A glutamine sat midway along a helix of the multiphosphoryl transfer protein from Lentisphaerota, its amide able both to donate and to accept hydrogen bonds. Around it lay a mixture of nonpolar and charged side chains, and against this target an antibody Fv was edited round by round.

The target sequence was: MSKTTSGIFEIINERGFHARPASLFVQQACVFDSKITVRNEATGDHADGKSLMSLLMLAAARGTKLTIVAEGTDAEEALQFLGEMIAKGFDEE

The starting antibody was: VH: QVQLQESGPGLVKPSETLSLTCSISGVSISSYNWSWIRQSPGKGLEWIGYILEGGITYYNPSLKSRLTISVDTSKNQFSLKITSVTAADTAVYYCASLPRGSKPSKDYWGQGTPVTVSS VL: EIVLTQSPATLSVSPGGRASLSCRASQSVGKALSWYQQKPGQAPRLVIYGASKLATDISPRFSGSRSGTDFNLTISRMQSGDFAVYFCQQYRNTTITFGQGTKLEIK

Predicted complex (target, then binder):
């Protein structure tokens, strides 16, 4: 049963959504079958959550709120997993 | 056909640097994420580090201070260096693909290269 | 650190039988769990990824399931090529960890 779900998450790591966290996000998003869309709430730009270049173009700095939309049979789990990754600051030191 | 081949010395003296290279054929190195894993009788499988899309590396925290993983896209190779080796670094070393993108259904591994750290 | 604990350490199964191998994660890994098969003298080979998805060229006699932090690999109608060591592996965050392995041997 396909579902659409979304949530808003804030970038908390100092360097923001740069290449390292973006690469990790893509790797993890691709585990899920759901379509993943990420929107930068400050700019209104959106990105394919499974495309590194698309995510980097968001230029999301610390403090930026992102809306993640997941659509598919595993959408709720995808949203929870990816949102938690953001909430933990991508485990950056 | 995708093939990975580890190469490097099989014997390394304590305190020296272990250096290995993984040569990739049949696919561009840019097409997958790649990793180094080692296996010993006492510790089983242990990940060493990996390279994600964009050339970003992550290392096992327990080894991080001694590790360097490098990529040479022009040679379609990536490499591993571990400095200051001890007997605990004796293992079979594998290079392998990691899942990438929406189709992580096939993995590729080298056949493994044994490395012994001994005087 | 996410620790993966596999059980049993060794499992004996008759040819044609059914095997069920367990892997428990110390904390949530979502679906970011894979199962690998390793035969003596060979590199590991991916059999299940994303907790339950069958890898390319792997028989559908293999299946994976998840309940919370508990993961299972099931092999139906065991064939001679299925007797091997099986490892679970998680890749939720920046670190990758493996279980210690389950040896599946002929009864």
């Amino acid at each position: 049963m396909s579902k659409t779900t979304s949530g808003i998450f804030e970038i908390i790591n100092e360097r923001g959504f740069h290449a390292r966290p973006a690469s990790l996000f893509v790797q993890q998003a691709c585990v899920f079958d759901s379509k993943i869309t990420v929107r930068n709430e400050a700019t209104g730009d959106h990105a394919d959550g499974k495309s590194l270049m698309s995510l980097l173009m968001l230029a999301a700095a610390r403090g930026t709120k992102l809306t993640i939309v997941a659509e598919g049979t595993d959408a709720e789990e995808a949203l929870q997993f990816l949102g938690e990754m953001i909430a933990k600051g991508f485990d950056e030191e | 056909q995708v093939q990975l081949q580890e190469s490097g010395p099989g014997l390394v003296k304590p305190s020296e640097t272990l250096s290995l290279t993984c040569s990739i054929s049949g696919v561009s190195i840019s097409s997958y994420n790649w990793s180094w894993i080692r296996q010993s009788p006492g510790k089983g499988l242990e990940w060493i580090g990996y390279i994600l899309e964009g050339g970003i590396t992550y290392y096992n925290p327990s080894l991080k201070s001694r590790l360097t993983i490098s990529v040479d896209t022009s040679k379609n190779q990536f490499s591993l260096k571990i400095t200051s080796v001890t007997a605990a670094d004796t293992a079979v070393y594998y290079c392998a693909s990691l899942p990438r993108g929406s189709k992580p259904s096939k993995d590729y591994w080298g056949q493994g290269t044994p490395v012994t750290v001994s005087s | 650190e996410i620790v993966l604990t596999q059980s049993p350490a060794t499992l004996s199964v008759s040819p044609g039988g059914r095997a069920s191998l367990s892997c428990r994660a110390s904390q949530s890994v979502g679906k970011a769990l894979s199962w690998y098969q390793q035969k003596p003298g060979q590199a590991p080979r991916l059999v299940i990824y994303g907790a339950s998805k069958l890898a390319t060229d792997i028989s559908p006699r293999f299946s994976g399931s998840r309940s919370g932090t508990d993961f299972n690999l099931t092999i139906s109608r065991m064939q001679s090529g299925d007797f091997a060591v099986y490892f679970c592996q998680q890749y939720r965050n920046t670190t990758i960890t493996f279980g210690q392995g389950t040896k599946l041997e002929i009864k």

Every structure and binding effect described here was predicted by computation, and none was measured at the bench. Numbering runs sequentially along each chain, without an antibody scheme. Antibody residues are marked heavy or light, and unmarked residues belong to the target. Each round began from the baseline, the best design up to that point.

Round 1 made heavy I56K in CDR-H2, and the model judged the antibody less likely to bind. A branched hydrocarbon had become a long, positive side chain. Neither the start nor the variant could be placed reliably on the target, so no contact explained the drop. Isoleucine stayed.

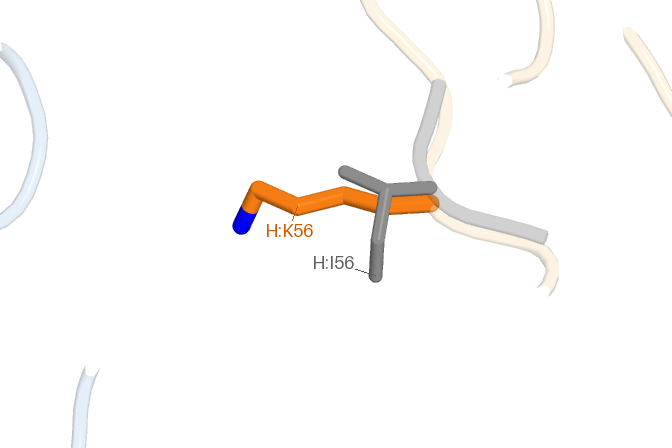
Heavy I56K is shown with the old binder laid onto the new pose, the old side chain gray and the new orange; target residues, blue in close-ups, are too distant to appear. Each close-up shows one of several predicted models, with close polar atoms joined by dashes; some don't hold up in repeat predictions, and the text doesn't count them.

Round 2 combined heavy E53D (CDR-H2), heavy G101I (CDR-H3), light G30S (CDR-L1) and light R92N (CDR-L3), and predicted binding became less likely. With the pose still uncertain and four loops changed at once, no single swap could be blamed. All were dropped.

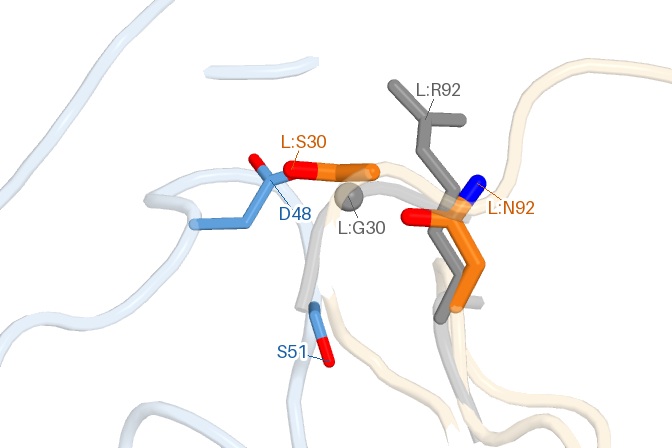
Light R92N and G30S appear with target Asp48 and Ser51, the old binder laid onto the new pose.

In round 3, heavy G54L in CDR-H2 made the design more likely to bind, by the model. A credible pose emerged, with heavy Leu54 resting against the target's Leu52. Glycine had offered no side chain to bury, so the paired leucines plausibly gave the loop a hydrophobic anchor. This became the baseline.

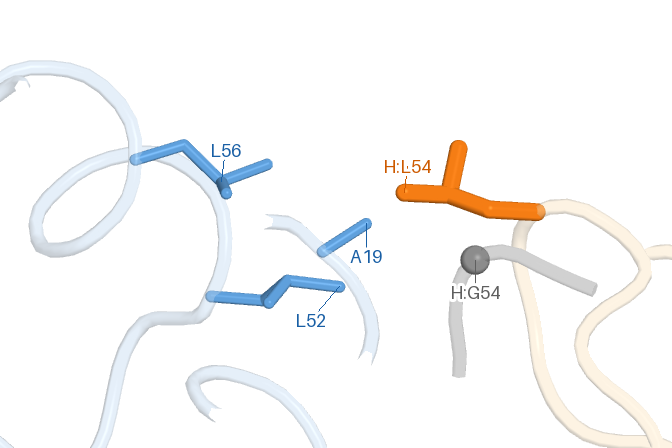
Heavy G54L is shown with target Ala19, Leu52 and Leu56.

Round 4 brought heavy R100E and G101S (CDR-H3) together with light S28Y (CDR-L1) and T94F (CDR-L3), lowering the modelled chance of binding. In the baseline, heavy Arg100 had grazed Gln27, heavy Gly101 Cys30, and light Ser28 Phe81, while light Thr94 lay against Leu24. The variant had no dependable pose. Charge reversal or aromatic bulk might have been responsible, and the set was discarded.

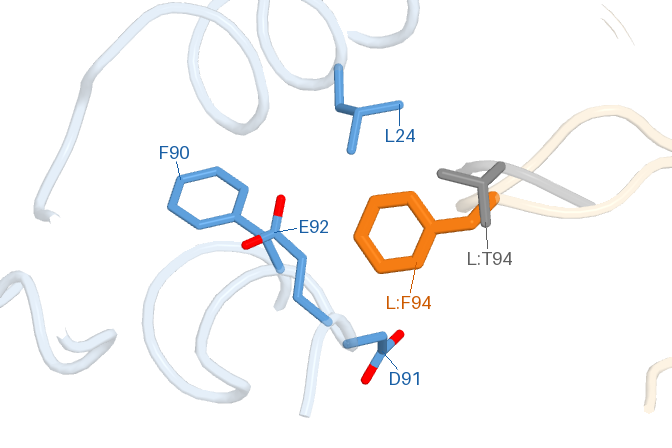
Light T94F is shown with target Leu24, Phe90, Asp91 and Glu92.

Light T94R, alone in round 5, was also predicted less likely to bind. Threonine's contact with Leu24 gave way to an uncertain placement, perhaps because a charged guanidinium group made a poor neighbor for leucine. Threonine remained.

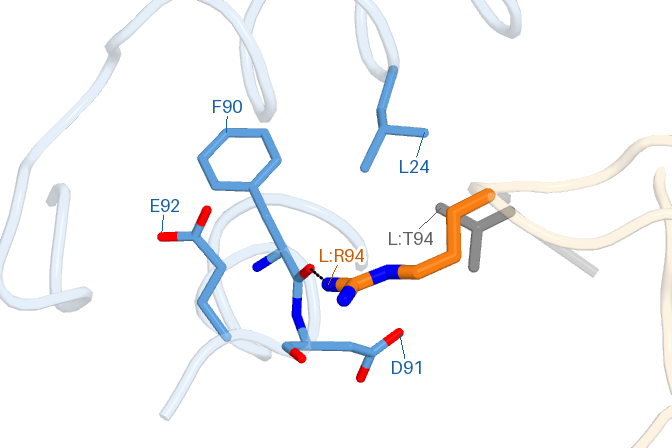
Light T94R is shown with target Leu24, Phe90, Asp91 and Glu92.

Round 6 tried heavy I56D, and the model rated binding less likely. Isoleucine had leaned on Ala19 and Arg20, whereas aspartate left the pose unresolved despite the nearby arginine. Both charges had now fared worse here, suggesting that nonpolar contact mattered most. The baseline stood.

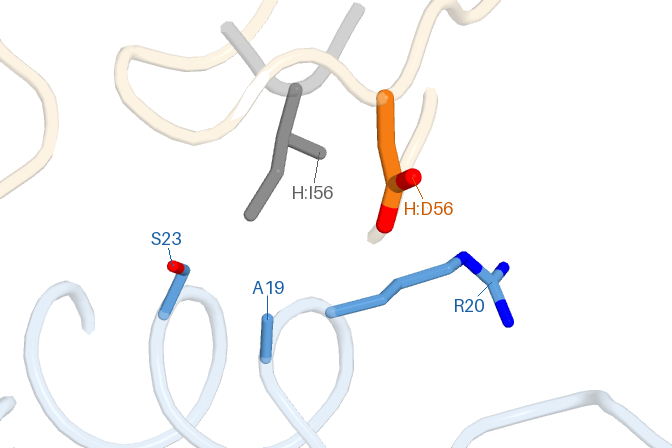
Heavy I56D is shown with target Ala19, Arg20 and Ser23.

With heavy L52F in CDR-H2, round 7 raised the predicted likelihood of binding. Leucine had only brushed Ser23 and Gln27, but phenylalanine settled against both. These residues lay one helical turn apart, and a broad ring probably spanned them better. The swap was kept, although light Tyr91 lost a backbone hydrogen bond to Gln28.

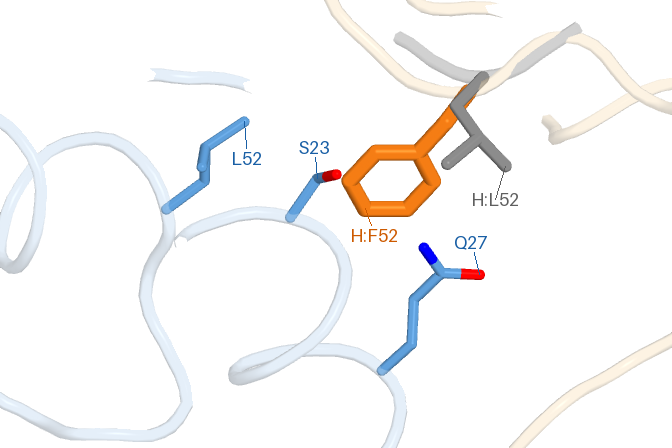
Heavy L52F is shown with target Ser23, Gln27 and Leu52.

Round 8 rebuilt CDR-H2 with heavy F52W, L54F, I56Y and Y58H, leaving a design far less likely to bind, by the model. The old residues had, respectively, covered Ser23 and Gln27, met Leu52, met Ala19, and hydrogen-bonded to Ser23. No trustworthy pose remained. Three enlarged side chains may have crowded the loop, though their effects could not be separated from the histidine's. None was retained.

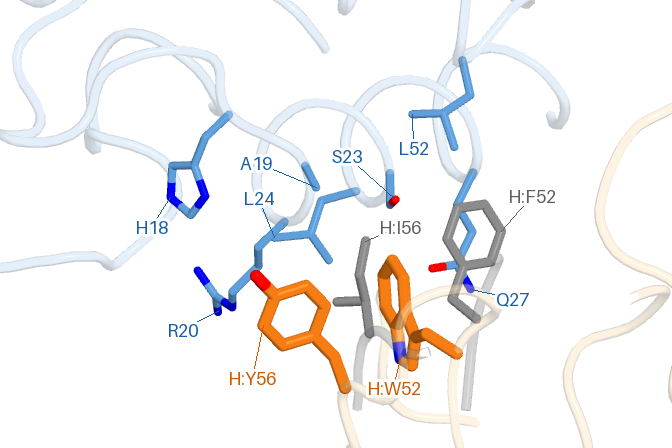
Heavy F52W and I56Y are shown with target residues including Ala19, Arg20, Ser23, Gln27 and Leu52.

In round 9, light G30D in CDR-L1 made predicted binding far less likely. Glycine had sat just within reach of Glu77 and Phe81, and with aspartate the model could no longer place the antibody reliably. Repulsion from Glu77 or a lack of room could explain this. Glycine stayed.

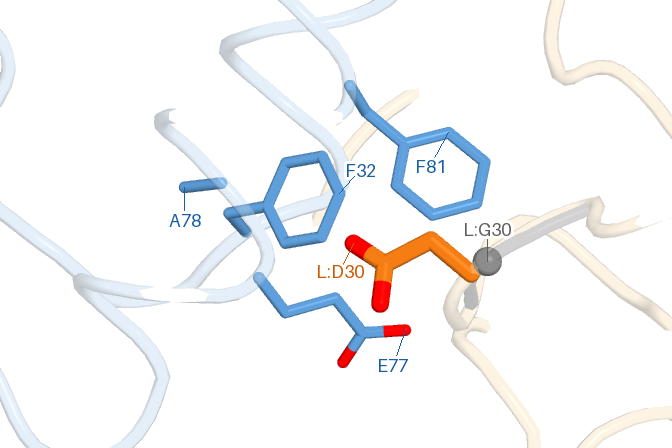
Light G30D, laid onto the earlier design's pose, appears with target Phe32, Glu77, Ala78 and Phe81.

Round 10 made light R92M in CDR-L3, which the model found more likely to bind. Arginine had lain against Phe81. Methionine kept that contact, reached Val31 and Phe32, and made a backbone hydrogen bond to Gln28, its flexible, uncharged chain apparently suiting this nonpolar patch. Elsewhere, heavy Ser102 gained packing and a hydrogen bond with Asp33. The swap entered the baseline.

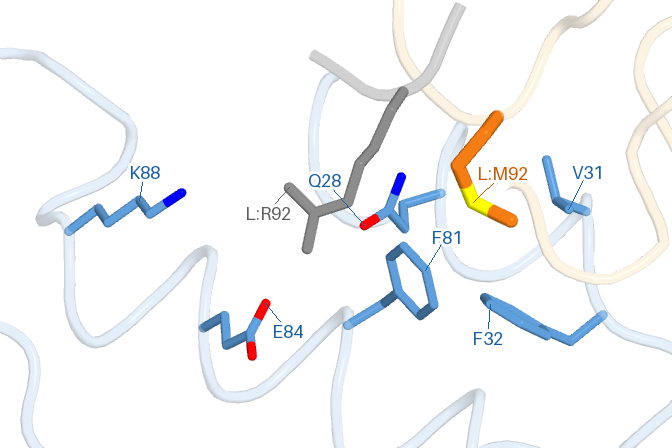
Light R92M is shown with target Gln28, Val31, Phe32, Phe81, Glu84 and Lys88.

Next door, light N93P in round 11 increased the computed chance of binding and was carried forward. Asparagine had scarcely reached Gln28, while proline pressed against Gln27 and Gln28 and may have stiffened the loop in a useful shape. Heavy Arg100 gained a hydrogen bond to Gln27, and light Lys31 a salt bridge to Asp74. In exchange, packing lapsed between heavy Tyr58 and Gln27, heavy Ser102 and Asp33, and light Met92 and Val31.

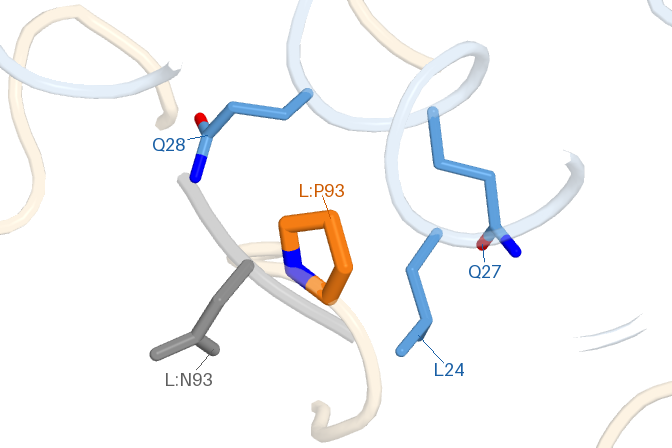
Light N93P is shown with target Leu24, Gln27 and Gln28.

Round 12, light T94M, left the design about as likely to bind, by the model. Methionine rested on Leu24 as threonine had, while heavy Phe52 lost contact with Val26 and heavy Tyr58 its hydrogen bond to Gln27. The longer neutral side chain seemed tolerated, but the baseline did not change.

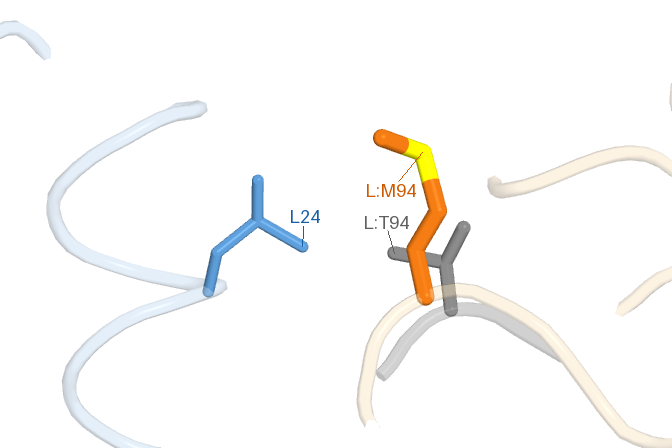
Light T94M is shown with target Leu24.

After heavy F52R in round 13, the model considered binding far less likely. Phenylalanine had covered Ser23, Val26 and Gln27. Arginine offered just a hydrogen bond to Ser23, and heavy Tyr58 lost its bond to Gln27. That polar contact probably could not repay the lost packing and the cost of drawing a charge out of water. The ring stayed.

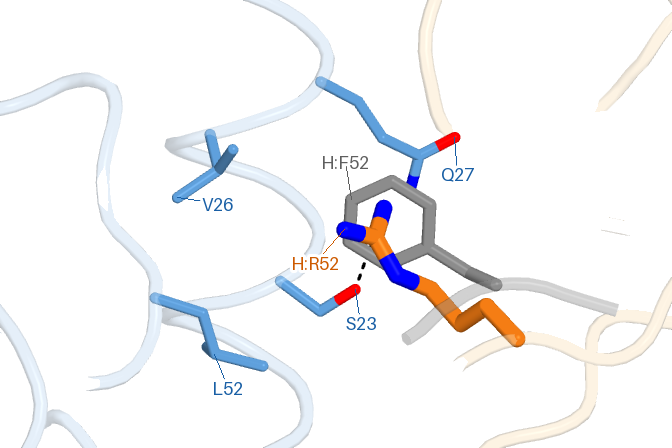
Heavy F52R is shown with target Ser23, Val26, Gln27 and Leu52.

Round 14 reversed a CDR-H3 charge with heavy K103E, and the predicted likelihood of binding hardly moved. Neither lysine nor glutamate made lasting contact with the target, which presumably explained the indifference. Lysine was retained.

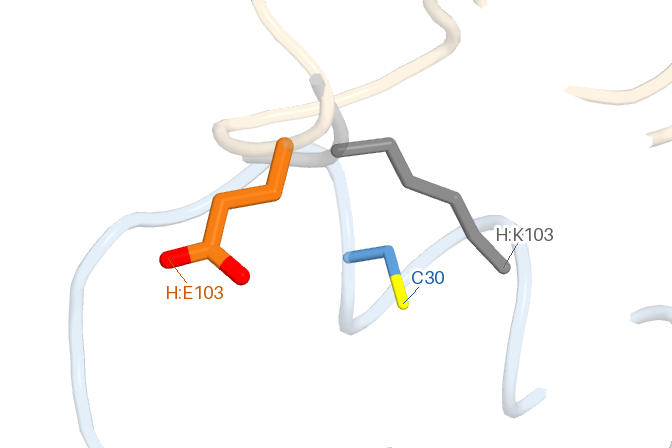
Heavy K103E is shown with target Cys30.

Heavy E53M in CDR-H2, round 15, came out less likely to bind in the model and was dropped. Both side chains lay against Leu52. Heavy Tyr58 regained packing with Gln27, and light Met92 with Val31, but heavy Arg100 lost its hydrogen bond to Gln27. These mixed changes did not clearly explain the result.

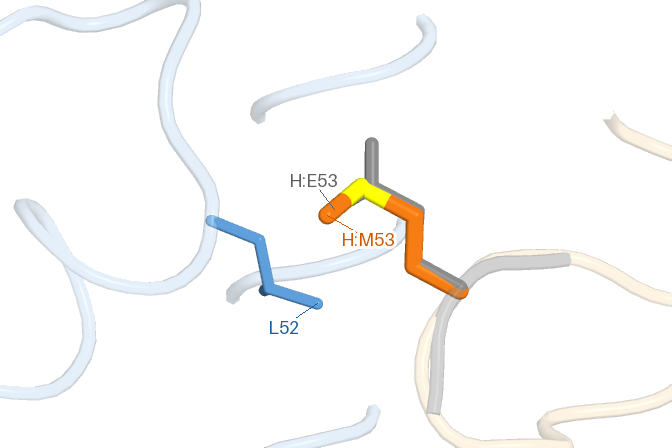
Heavy E53M is shown with target Leu52.

Round 16 joined heavy R100Y and G101R with light M92R and T94M, and binding became more likely, by the model. Heavy Tyr100 traded arginine's hydrogen bond to Gln27 for packing across Gln27 and Cys30. Heavy Arg101 lay against Cys30, where glycine had only skimmed Cys30 and Val31. The restored light Arg92 kept the Phe81 contact and formed a salt bridge with Glu84, though close to the like charge of Lys88. Light Met94 stayed on Leu24. Heavy Tyr58 gave up its bond to Gln27, instead lying against Arg20 and hydrogen-bonding to its backbone.

All four swaps entered the baseline. Fuller CDR-H3 packing was a plausible cause, since light T94M alone had been neutral and methionine had earlier beaten arginine at light 92, but no swap could be credited individually.

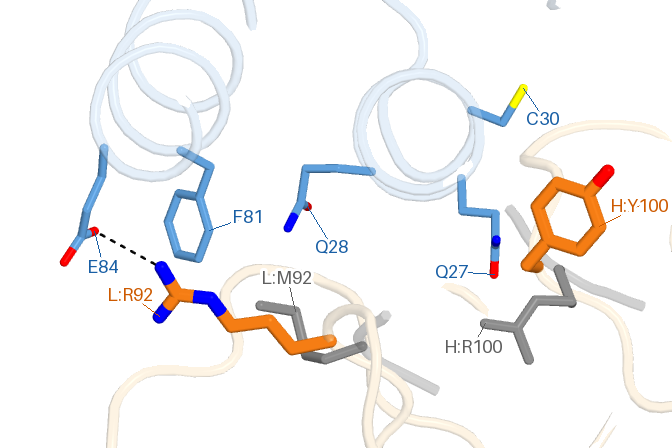
Light M92R and heavy R100Y are shown with target Gln27, Gln28, Cys30, Phe81 and Glu84.

Round 17 made light K31Y in CDR-L1, and the variant was predicted less likely to bind. Lysine had laid its hydrocarbon stem along Val31 and Phe32 while forming salt bridges with Asp33 and Asp74. Tyrosine merely grazed Val31 and Glu77, and presumably could not replace the positive charge. Lysine stayed.

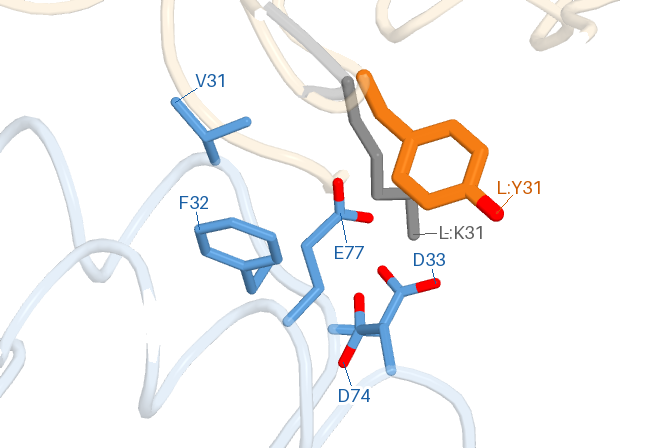
Light K31Y is shown with target Val31, Phe32, Asp33, Asp74 and Glu77.

The best design overall came from round 16, with a confidently predicted interface and a far higher modelled likelihood of binding than the start. It carried heavy L52F, G54L, R100Y and G101R, plus light N93P and T94M.

Its sequence was: VH: QVQLQESGPGLVKPSETLSLTCSISGVSISSYNWSWIRQSPGKGLEWIGYIFELGITYYNPSLKSRLTISVDTSKNQFSLKITSVTAADTAVYYCASLPYRSKPSKDYWGQGTPVTVSS VL: EIVLTQSPATLSVSPGGRASLSCRASQSVGKALSWYQQKPGQAPRLVIYGASKLATDISPRFSGSRSGTDFNLTISRMQSGDFAVYFCQQYRPMTITFGQGTKLEIK

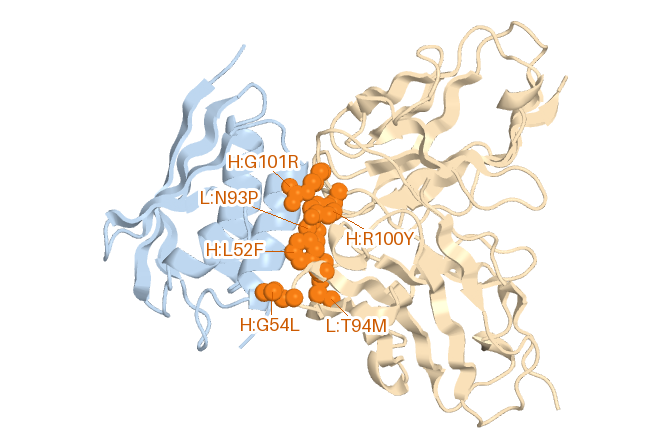
The final complex is shown with the target pale blue, the binder pale orange, and side chains that differ from the start as orange spheres.

The predictions favored a binder that covered the helix around Gln27 with rings: heavy Phe52, heavy Tyr100, light Pro93 and heavy Tyr50, the last also hydrogen-bonding to the glutamine. Aliphatic side chains suited heavy 54 and 56, facing Leu52 and Ala19. Heavy Tyr58 supplied hydrogen bonds to Arg20 and Ser23, and heavy Ser102 to Cys30 and Asp33. Either threonine or methionine served at light 94 against Leu24, and a long, flexible side chain at light 92 reached Phe81.

At the acidic rim, the favored design offered positive charges, with light Lys31 meeting Asp33 and Asp74, light Lys53 meeting Asp33, framework light Arg66 meeting Glu77, and light Arg92 meeting Glu84. The predictions argued against charge at heavy 56, arginine at heavy 52 or light 94, methionine at heavy 53, aspartate at light 30, tyrosine at light 31, and loading CDR-H2 with several larger rings at once.